# Designing a minibinder for a Pseudomonas response regulator

The target is a Pseudomonas response regulator with CheY-like receiver, AAA-type ATPase and DNA-binding domains, and the sequence here may cover just one domain.

Target sequence: MVEHSQPPHVLVVEDEILLNTVLCEAFREEGFKVSGVNDANEALQLLKACSGKVDLLVTDVRMPGELDGLELGWFVAELWPAVPVLTVSGYTGDARRRPVGPFLAKPFAIESLMFNANRLMARGTDWRE

Starting minibinder: LEEFIRILKEMRAELQDPNRGVQRVLDLVERLRRRFPERRELAEILHRIASGAHYPAHVARLIVEVQIRRAERELARRRAQ

Co-folded model of the target and the binder:
């Protein structure tokens, strides 16, 4: 009996509702399982609930609340180091605060988003290198 | 369905241009609204973006890209039947 493998699960963290919806739609169109949340606390709660069983975290930098997307990425890299992190941003005003993984600047094309996402997931535990 | 895709692709090109002609995008949105009234919510969102009201241009372009991808898959599915 062939066990059907589950699609990769992408967690999208974006506070702007329309952009969150569009990003989730883009990943779903490519065949991914997608969860969309609007802040870092929701992302951490989801990751805790599934014991870090997420194949990719995509996070915006600027979000309301106690943690921004760079800090979320740092926490995820510490707590669940096998989860790749792709950071997207339109603003890079503080170069000392570096993303834990690759960075994708706004504006970006869907092709660029998917290329980076697939590359990160293909690297497995070496995604940071 | 092919006309819908063509309009969206032309709109995507206009939205990538930093010197984009706002009127050209608005003309495409009106054509979309008139020709495809069943998709009026999409046309309304794109109108607000083209007028510079509420959304960054990159969000508008992403919306159009997703709609193109969805429509092309639908067209391919129809042709396979």
């Amino acid at each position: 009996m062939v066990e059907h493998s589950q699609p990769p699960h992408v967690l999208v963290v974006e506070d702007e509702i329309l952009l969150n919806t569009v990003l989730c739609e883009a990943f779903r169109e490519e065949g991914f399982k997608v969860s969309g949340v609007n802040d870092a606390n929701e992302a951490l709660q989801l990751l805790k609930a599934c014991s870090g069983k997420v194949d990719l975290l995509v996070t915006d930098v600027r979000m309301p609340g106690e943690l921004d997307g760079l800090e979320l990425g740092w926490f995820v890299a510490e707590l669940w180091p096998a989860v790749p992190v792709l950071t997207v941003s339109g603003y890079t005003g503080d170069a000392r605060r570096r993303p834990v993984g690759p960075f994708l600047a706004k504006p970006f094309a869907i092709e660029s988003l998917m290329f980076n996402a697939n590359r990160l997931m293909a690297r497995g535990t070496d995604w940071r290198e | 369905l092919e006309e819908f895709i063509r309009i969206l692709k032309e709109m995507r090109a206009e939205l990538q241009d930093p010197n984009r002609g706002v009127q050209r995008v608005l003309d495409l949105v009106e054509r979309l609204r008139r020709r495809f009234p069943e998709r009026r919510e999409l046309a309304e969102i794109l109108h607000r973006i083209a007028s510079g009201a509420h959304y960054p241009a990159h969000v508008a372009r992403l919306i159009v890209e997703v709609q193109i991808r969805r429509a092309e898959r639908e067209l391919a599915r129809r042709r396979a039947q």

All structures and outcomes below are predictions from a structural model, and none has been verified by measurement.

## The binder's third and fourth helices

For the E44H variant, predicted affinity falls relative to the start. The model cannot place the binder reliably with either glutamate or histidine at this third-helix position, so there are no contacts to interpret.

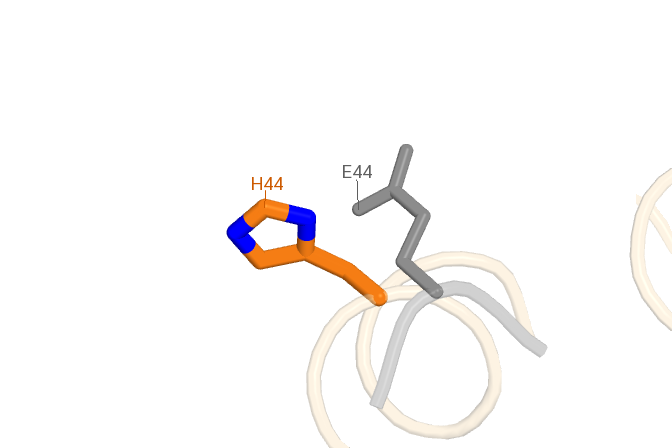
E44H, with the old side chain gray and the new one orange; target residues, blue in the close-ups, are too distant to appear here. The close-ups each come from a single predicted structure, whose polar contacts are dashed; the description keeps to bonds found in a majority of the models.

E65I, in the fourth helix, gives a binder predicted to be looser than the start. Trading the acid for a hydrophobic side chain leaves the pose just as uncertain, and we keep Glu65.

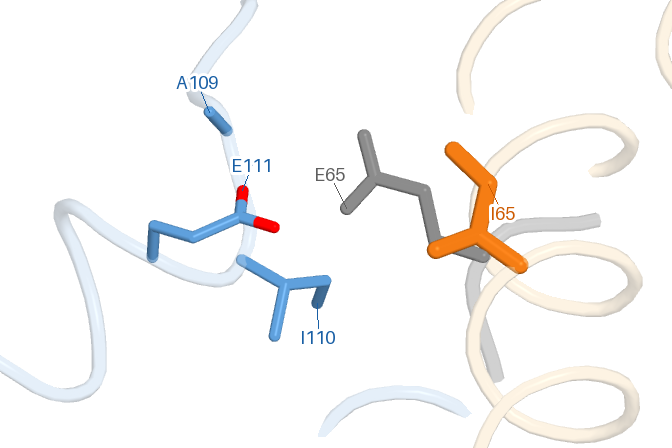
E65I with target Ala109, Ile110 and Glu111.

On making H58F, predicted binding goes up, and a defined pose appears. Phe58, in the fourth helix, lies against target Leu19 and the loop residues Lys106, Pro107 and Phe108. A nonpolar ring probably suits this largely greasy patch better than histidine does. This becomes the best design so far.

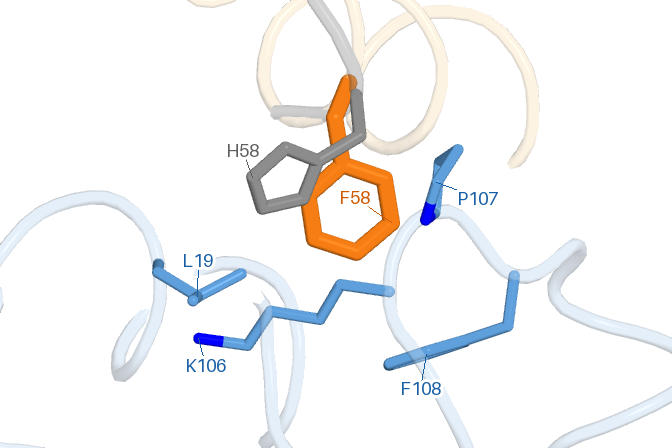
H58F with target Leu19, Lys106, Pro107 and Phe108.

With R24N/V66I, the binder is expected to hold the target more avidly, and both swaps stay. Position 24, in the second helix, makes no lasting contact either way. Val66 touched target Ala26, while the longer Ile66 also reaches Val22 and Glu25, although binder Ile63 loses target Leu18. The extra reach may help, but the swaps are not tested separately.

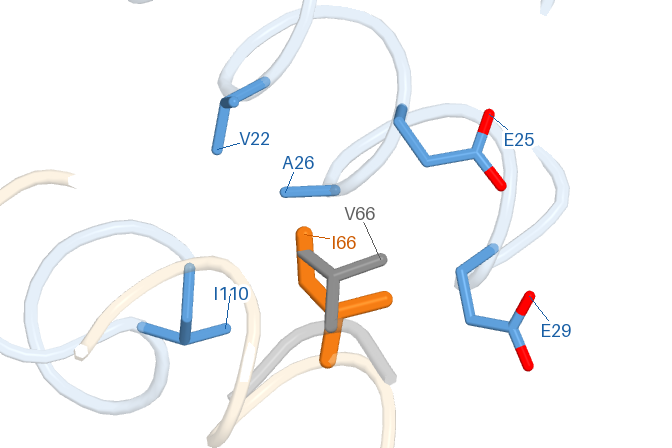
V66I with target Val22, Glu25, Ala26, Glu29 and Ile110.

For the L62N variant, predicted affinity falls sharply against the best design so far. Leu62 rests on target Val22 and Ile110, and with asparagine the model no longer settles on a pose. An amide between those hydrocarbon side chains would likely give up water without finding hydrogen-bond partners.

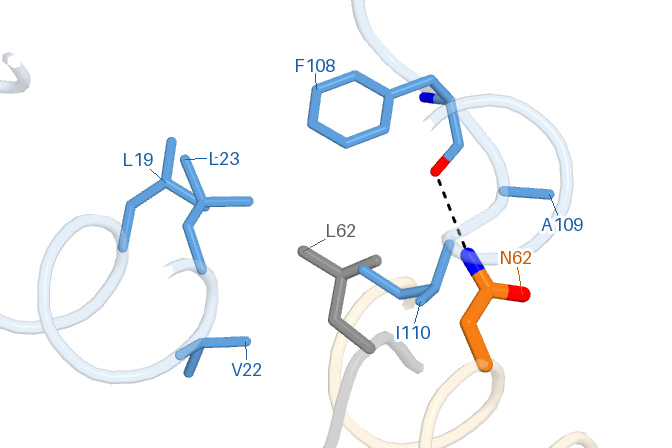
L62N with target Leu19, Val22, Leu23, Phe108, Ala109 and Ile110.

## Around the edges of the interface

A43I/Y55F gives a binder modelled as tighter than the best design so far, and we carry both forward. Neither position 43 in the third helix nor position 55 in the following loop engages the target steadily, before or after. The contacts do not explain the gain.

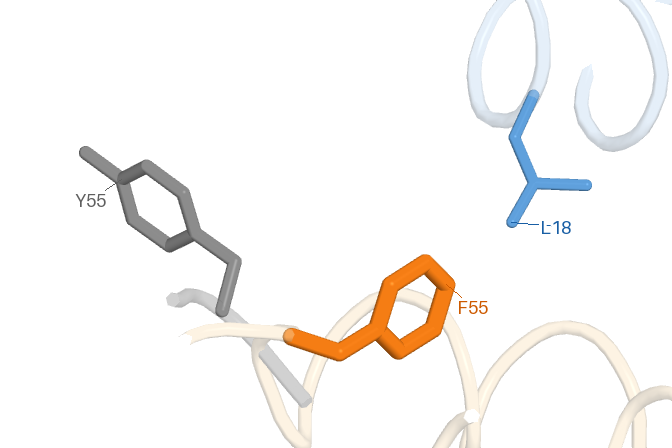
Y55F near target Leu18, with the old binder laid onto the new pose.

After Q16R, predicted binding stays about where it was. Neither side chain at this first-helix position has a regular partner on the target, which fits the indifference. Gln16 stays.

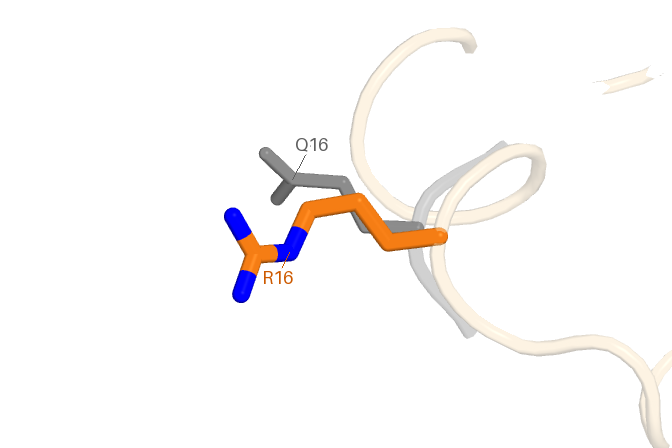
Q16R, with no target residue near enough to draw.

With R48N/H54K, the binder is expected to bind far less avidly. Neither the third-helix position nor the loop position has a persistent target contact in either design, so the cause is unclear. We keep Arg48 and His54.

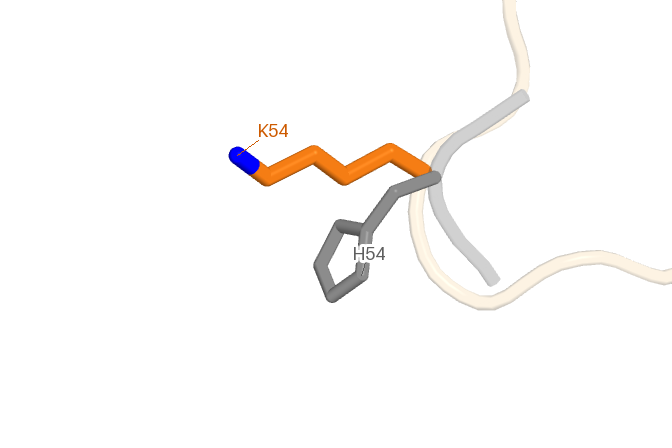
H54K, with no target residue within drawing range.

## The target's glutamates and their neighbors

For the I45R variant, predicted affinity rises, making it the best design so far. Ile45, in the third helix, had no stable contact, whereas arginine forms a salt bridge with target Glu25, a plausible source of the gain. Nearby, binder Arg70 gives up its own bridge to Glu25, Ile66 shifts from target Val22 to Glu29, and Val59 picks up Val22.

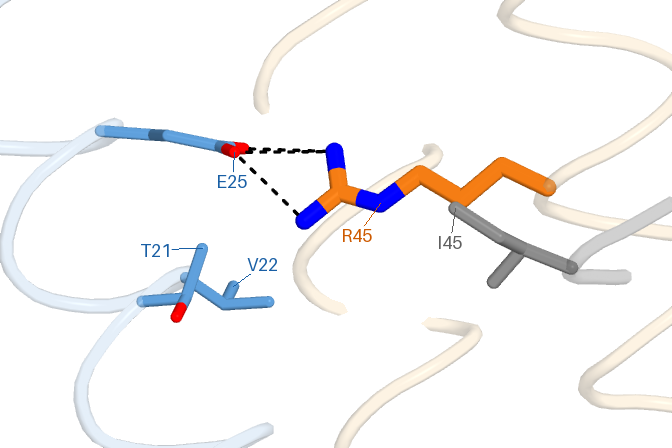
I45R with target Thr21, Val22 and Glu25.

R61E/R70L yields a binder predicted to be much looser, with no dependable pose. Binder Arg61 had hydrogen-bonded to the backbone of target Phe108, and Arg70 had lain against target Glu29 in a salt bridge. Glutamate cannot donate that hydrogen bond and leucine offers no charge, so either loss could matter. Both arginines stay.

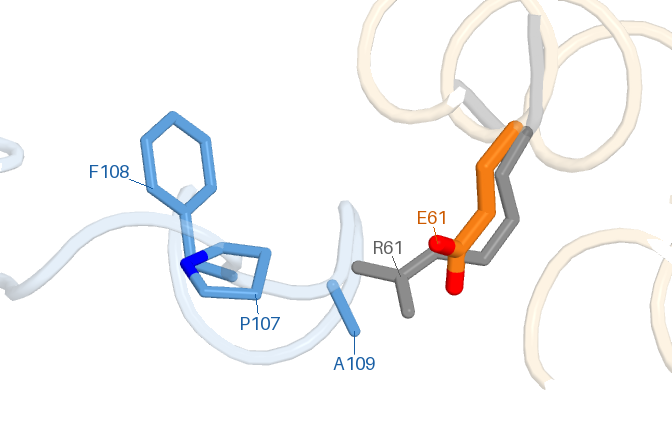
R61E with target Pro107, Phe108 and Ala109, the variant laid onto the earlier design's pose.

On making R69Q, predicted binding drops steeply. Arg69, in the fourth helix, pairs with target Glu30 and leans on Ile110, while glutamine only grazes them. This single swap suggests that the site wants arginine's charge, its reach, or both.

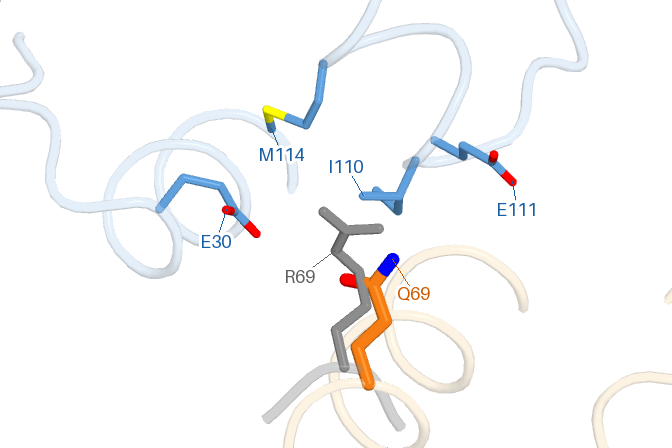
R69Q with target Glu30, Ile110, Glu111 and Met114.

With L28D/I49A/R79E, the binder is expected to bind more avidly, and all three swaps are kept. Positions 28 and 79 make no sustained target contact, and Ala49 merely brushes target Leu18, where isoleucine had packed. Binder His54 gains a backbone hydrogen bond to target Glu16, and Arg70 regains its bridge to Glu25. Meanwhile Val59 leaves target Leu18 and Val22, and Ile66 leaves Glu29. The binder may seat itself better, but no one swap can take the credit.

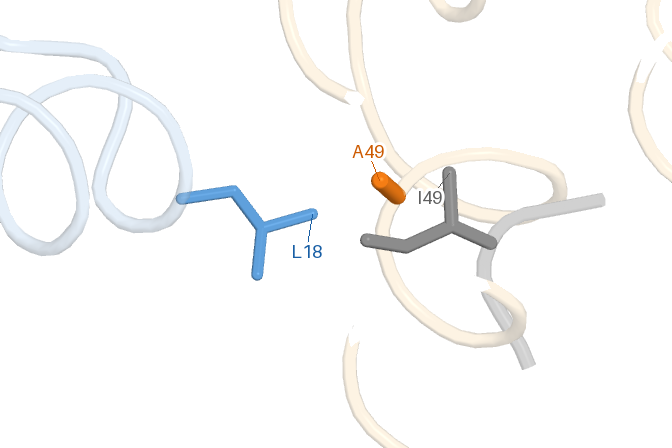
I49A with target Leu18.

## The binder's loop and fourth helix

For the V59F/I66T variant, predicted affinity falls far below the best design so far. Val59 touched target Leu19, and phenylalanine adds Glu16 and Leu18. Thr66 meets target Glu29, giving up isoleucine's contacts with Glu25, Ala26 and Ile110. Binder Leu62 gains target Phe108, but Phe58 loses Leu19 and His54 loses its hydrogen bond. The big ring may displace its neighbors, or threonine may be too small and polar.

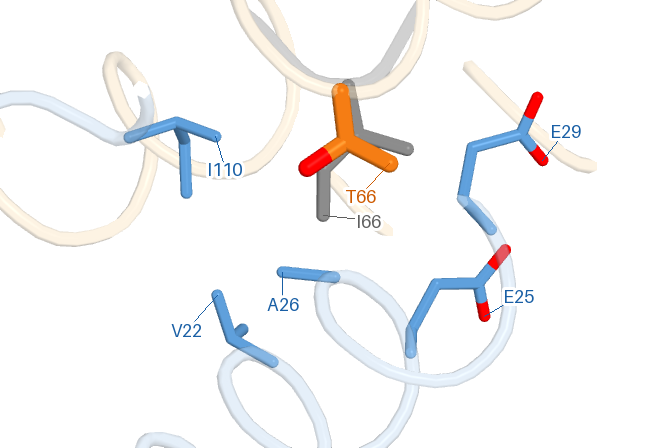
I66T with target Val22, Glu25, Ala26, Glu29 and Ile110.

P18F/H54R/R61L produces a binder modelled as much looser. Pro18, in a binder loop, only skimmed target Pro107, and none of the new side chains holds a contact. The hydrogen bonds to target Glu16 and Phe108 vanish, as does Arg45's salt bridge. Binder Phe55 now meets target Glu16 and Leu19, and Val59 meets Leu18, but this packing apparently cannot replace the polar links.

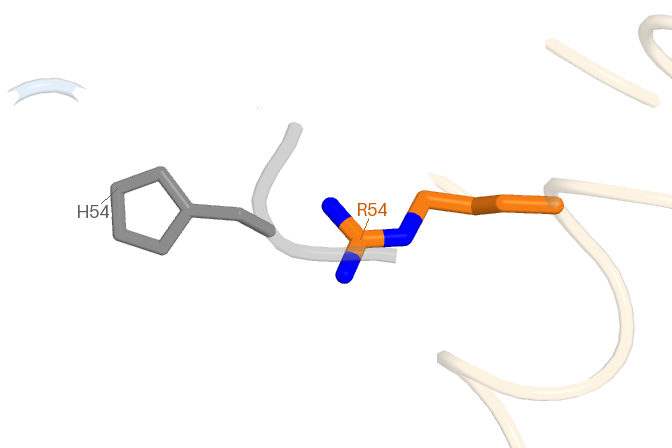
H54R, with the old binder laid onto the new pose and no target residue close enough to show.

After F58L, predicted binding goes down heavily. Leucine still touches target Leu19, Lys106 and Pro107 but misses Phe108, while binder Val59 picks up Leu18. Since histidine also fares worse here, the patch seems to want a side chain that is both large and nonpolar.

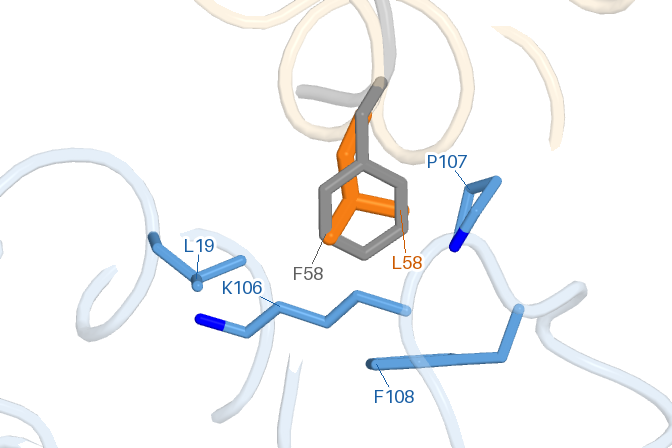
F58L with target Leu19, Lys106, Pro107 and Phe108.

With H54Y/I63V/R70E, the binder is expected to grip far less avidly. Tyr54 loses the backbone hydrogen bond to target Glu16, and the shorter Val63 scarcely reaches Val22, though Val59 gains Leu18. Glu70 replaces salt bridges to target Glu25 and Glu29 with a negative charge beside Glu29. Repulsion is a likely contributor, although it cannot be separated from the other swaps.

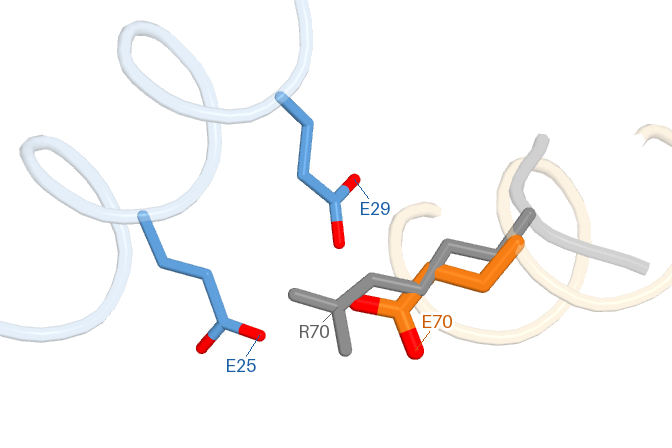
R70E with target Glu25 and Glu29.

## What the target wants

The best design overall carries R24N/L28D/A43I/I45R/I49A/Y55F/H58F/V66I/R79E. It has a well-defined modelled interface and is predicted to bind far better than the start.

Final sequence: LEEFIRILKEMRAELQDPNRGVQNVLDDVERLRRRFPERRELIERLHRAASGAHFPAFVARLIVEIQIRRAERELARREAQ

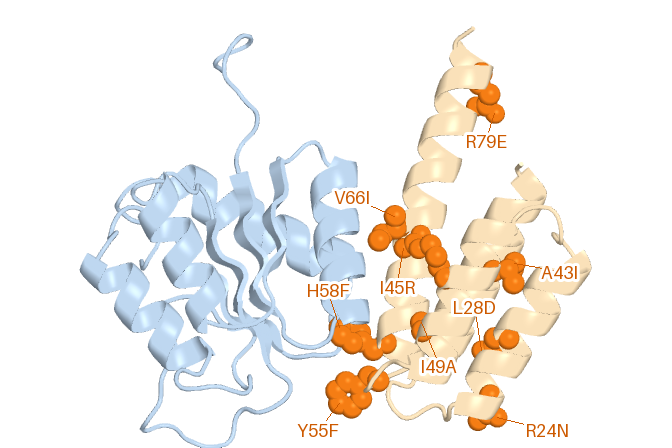
The final complex, with the target pale blue, the binder pale orange and side chains that differ from the start as orange spheres.

The predictions favor a binder that lays a hydrophobic stripe, here on its fourth helix, across the target. Phe58 covers target Leu19 and the Lys106 to Phe108 loop, and Leu62 spans Val22 and Ile110, with single swaps supporting both. Aliphatic side chains at binder positions 59, 63 and 66 extend the stripe over target Leu19, Val22, Ala26 and Ile110.

Alongside it, they favor long, positive side chains facing the target's glutamates: Arg45 at Glu25, Arg69 at Glu30, and Arg70 at Glu25 and Glu29. The untested Arg73 also bridges Glu29 and Glu30. Hydrogen bonds complete the interface, from binder Arg61 and Glu65 to the backbone of target Phe108 and Ile110, and through a backbone link between binder His54 and target Glu16.

The clearest things to avoid are a smaller or more polar residue at binder position 58, a polar one at 62, and losing the arginine at 69. Replacing His54, Arg61 or Arg70, enlarging Val59, or shrinking Ile63 or Ile66 also looks unfavorable, though that evidence comes only from combined swaps.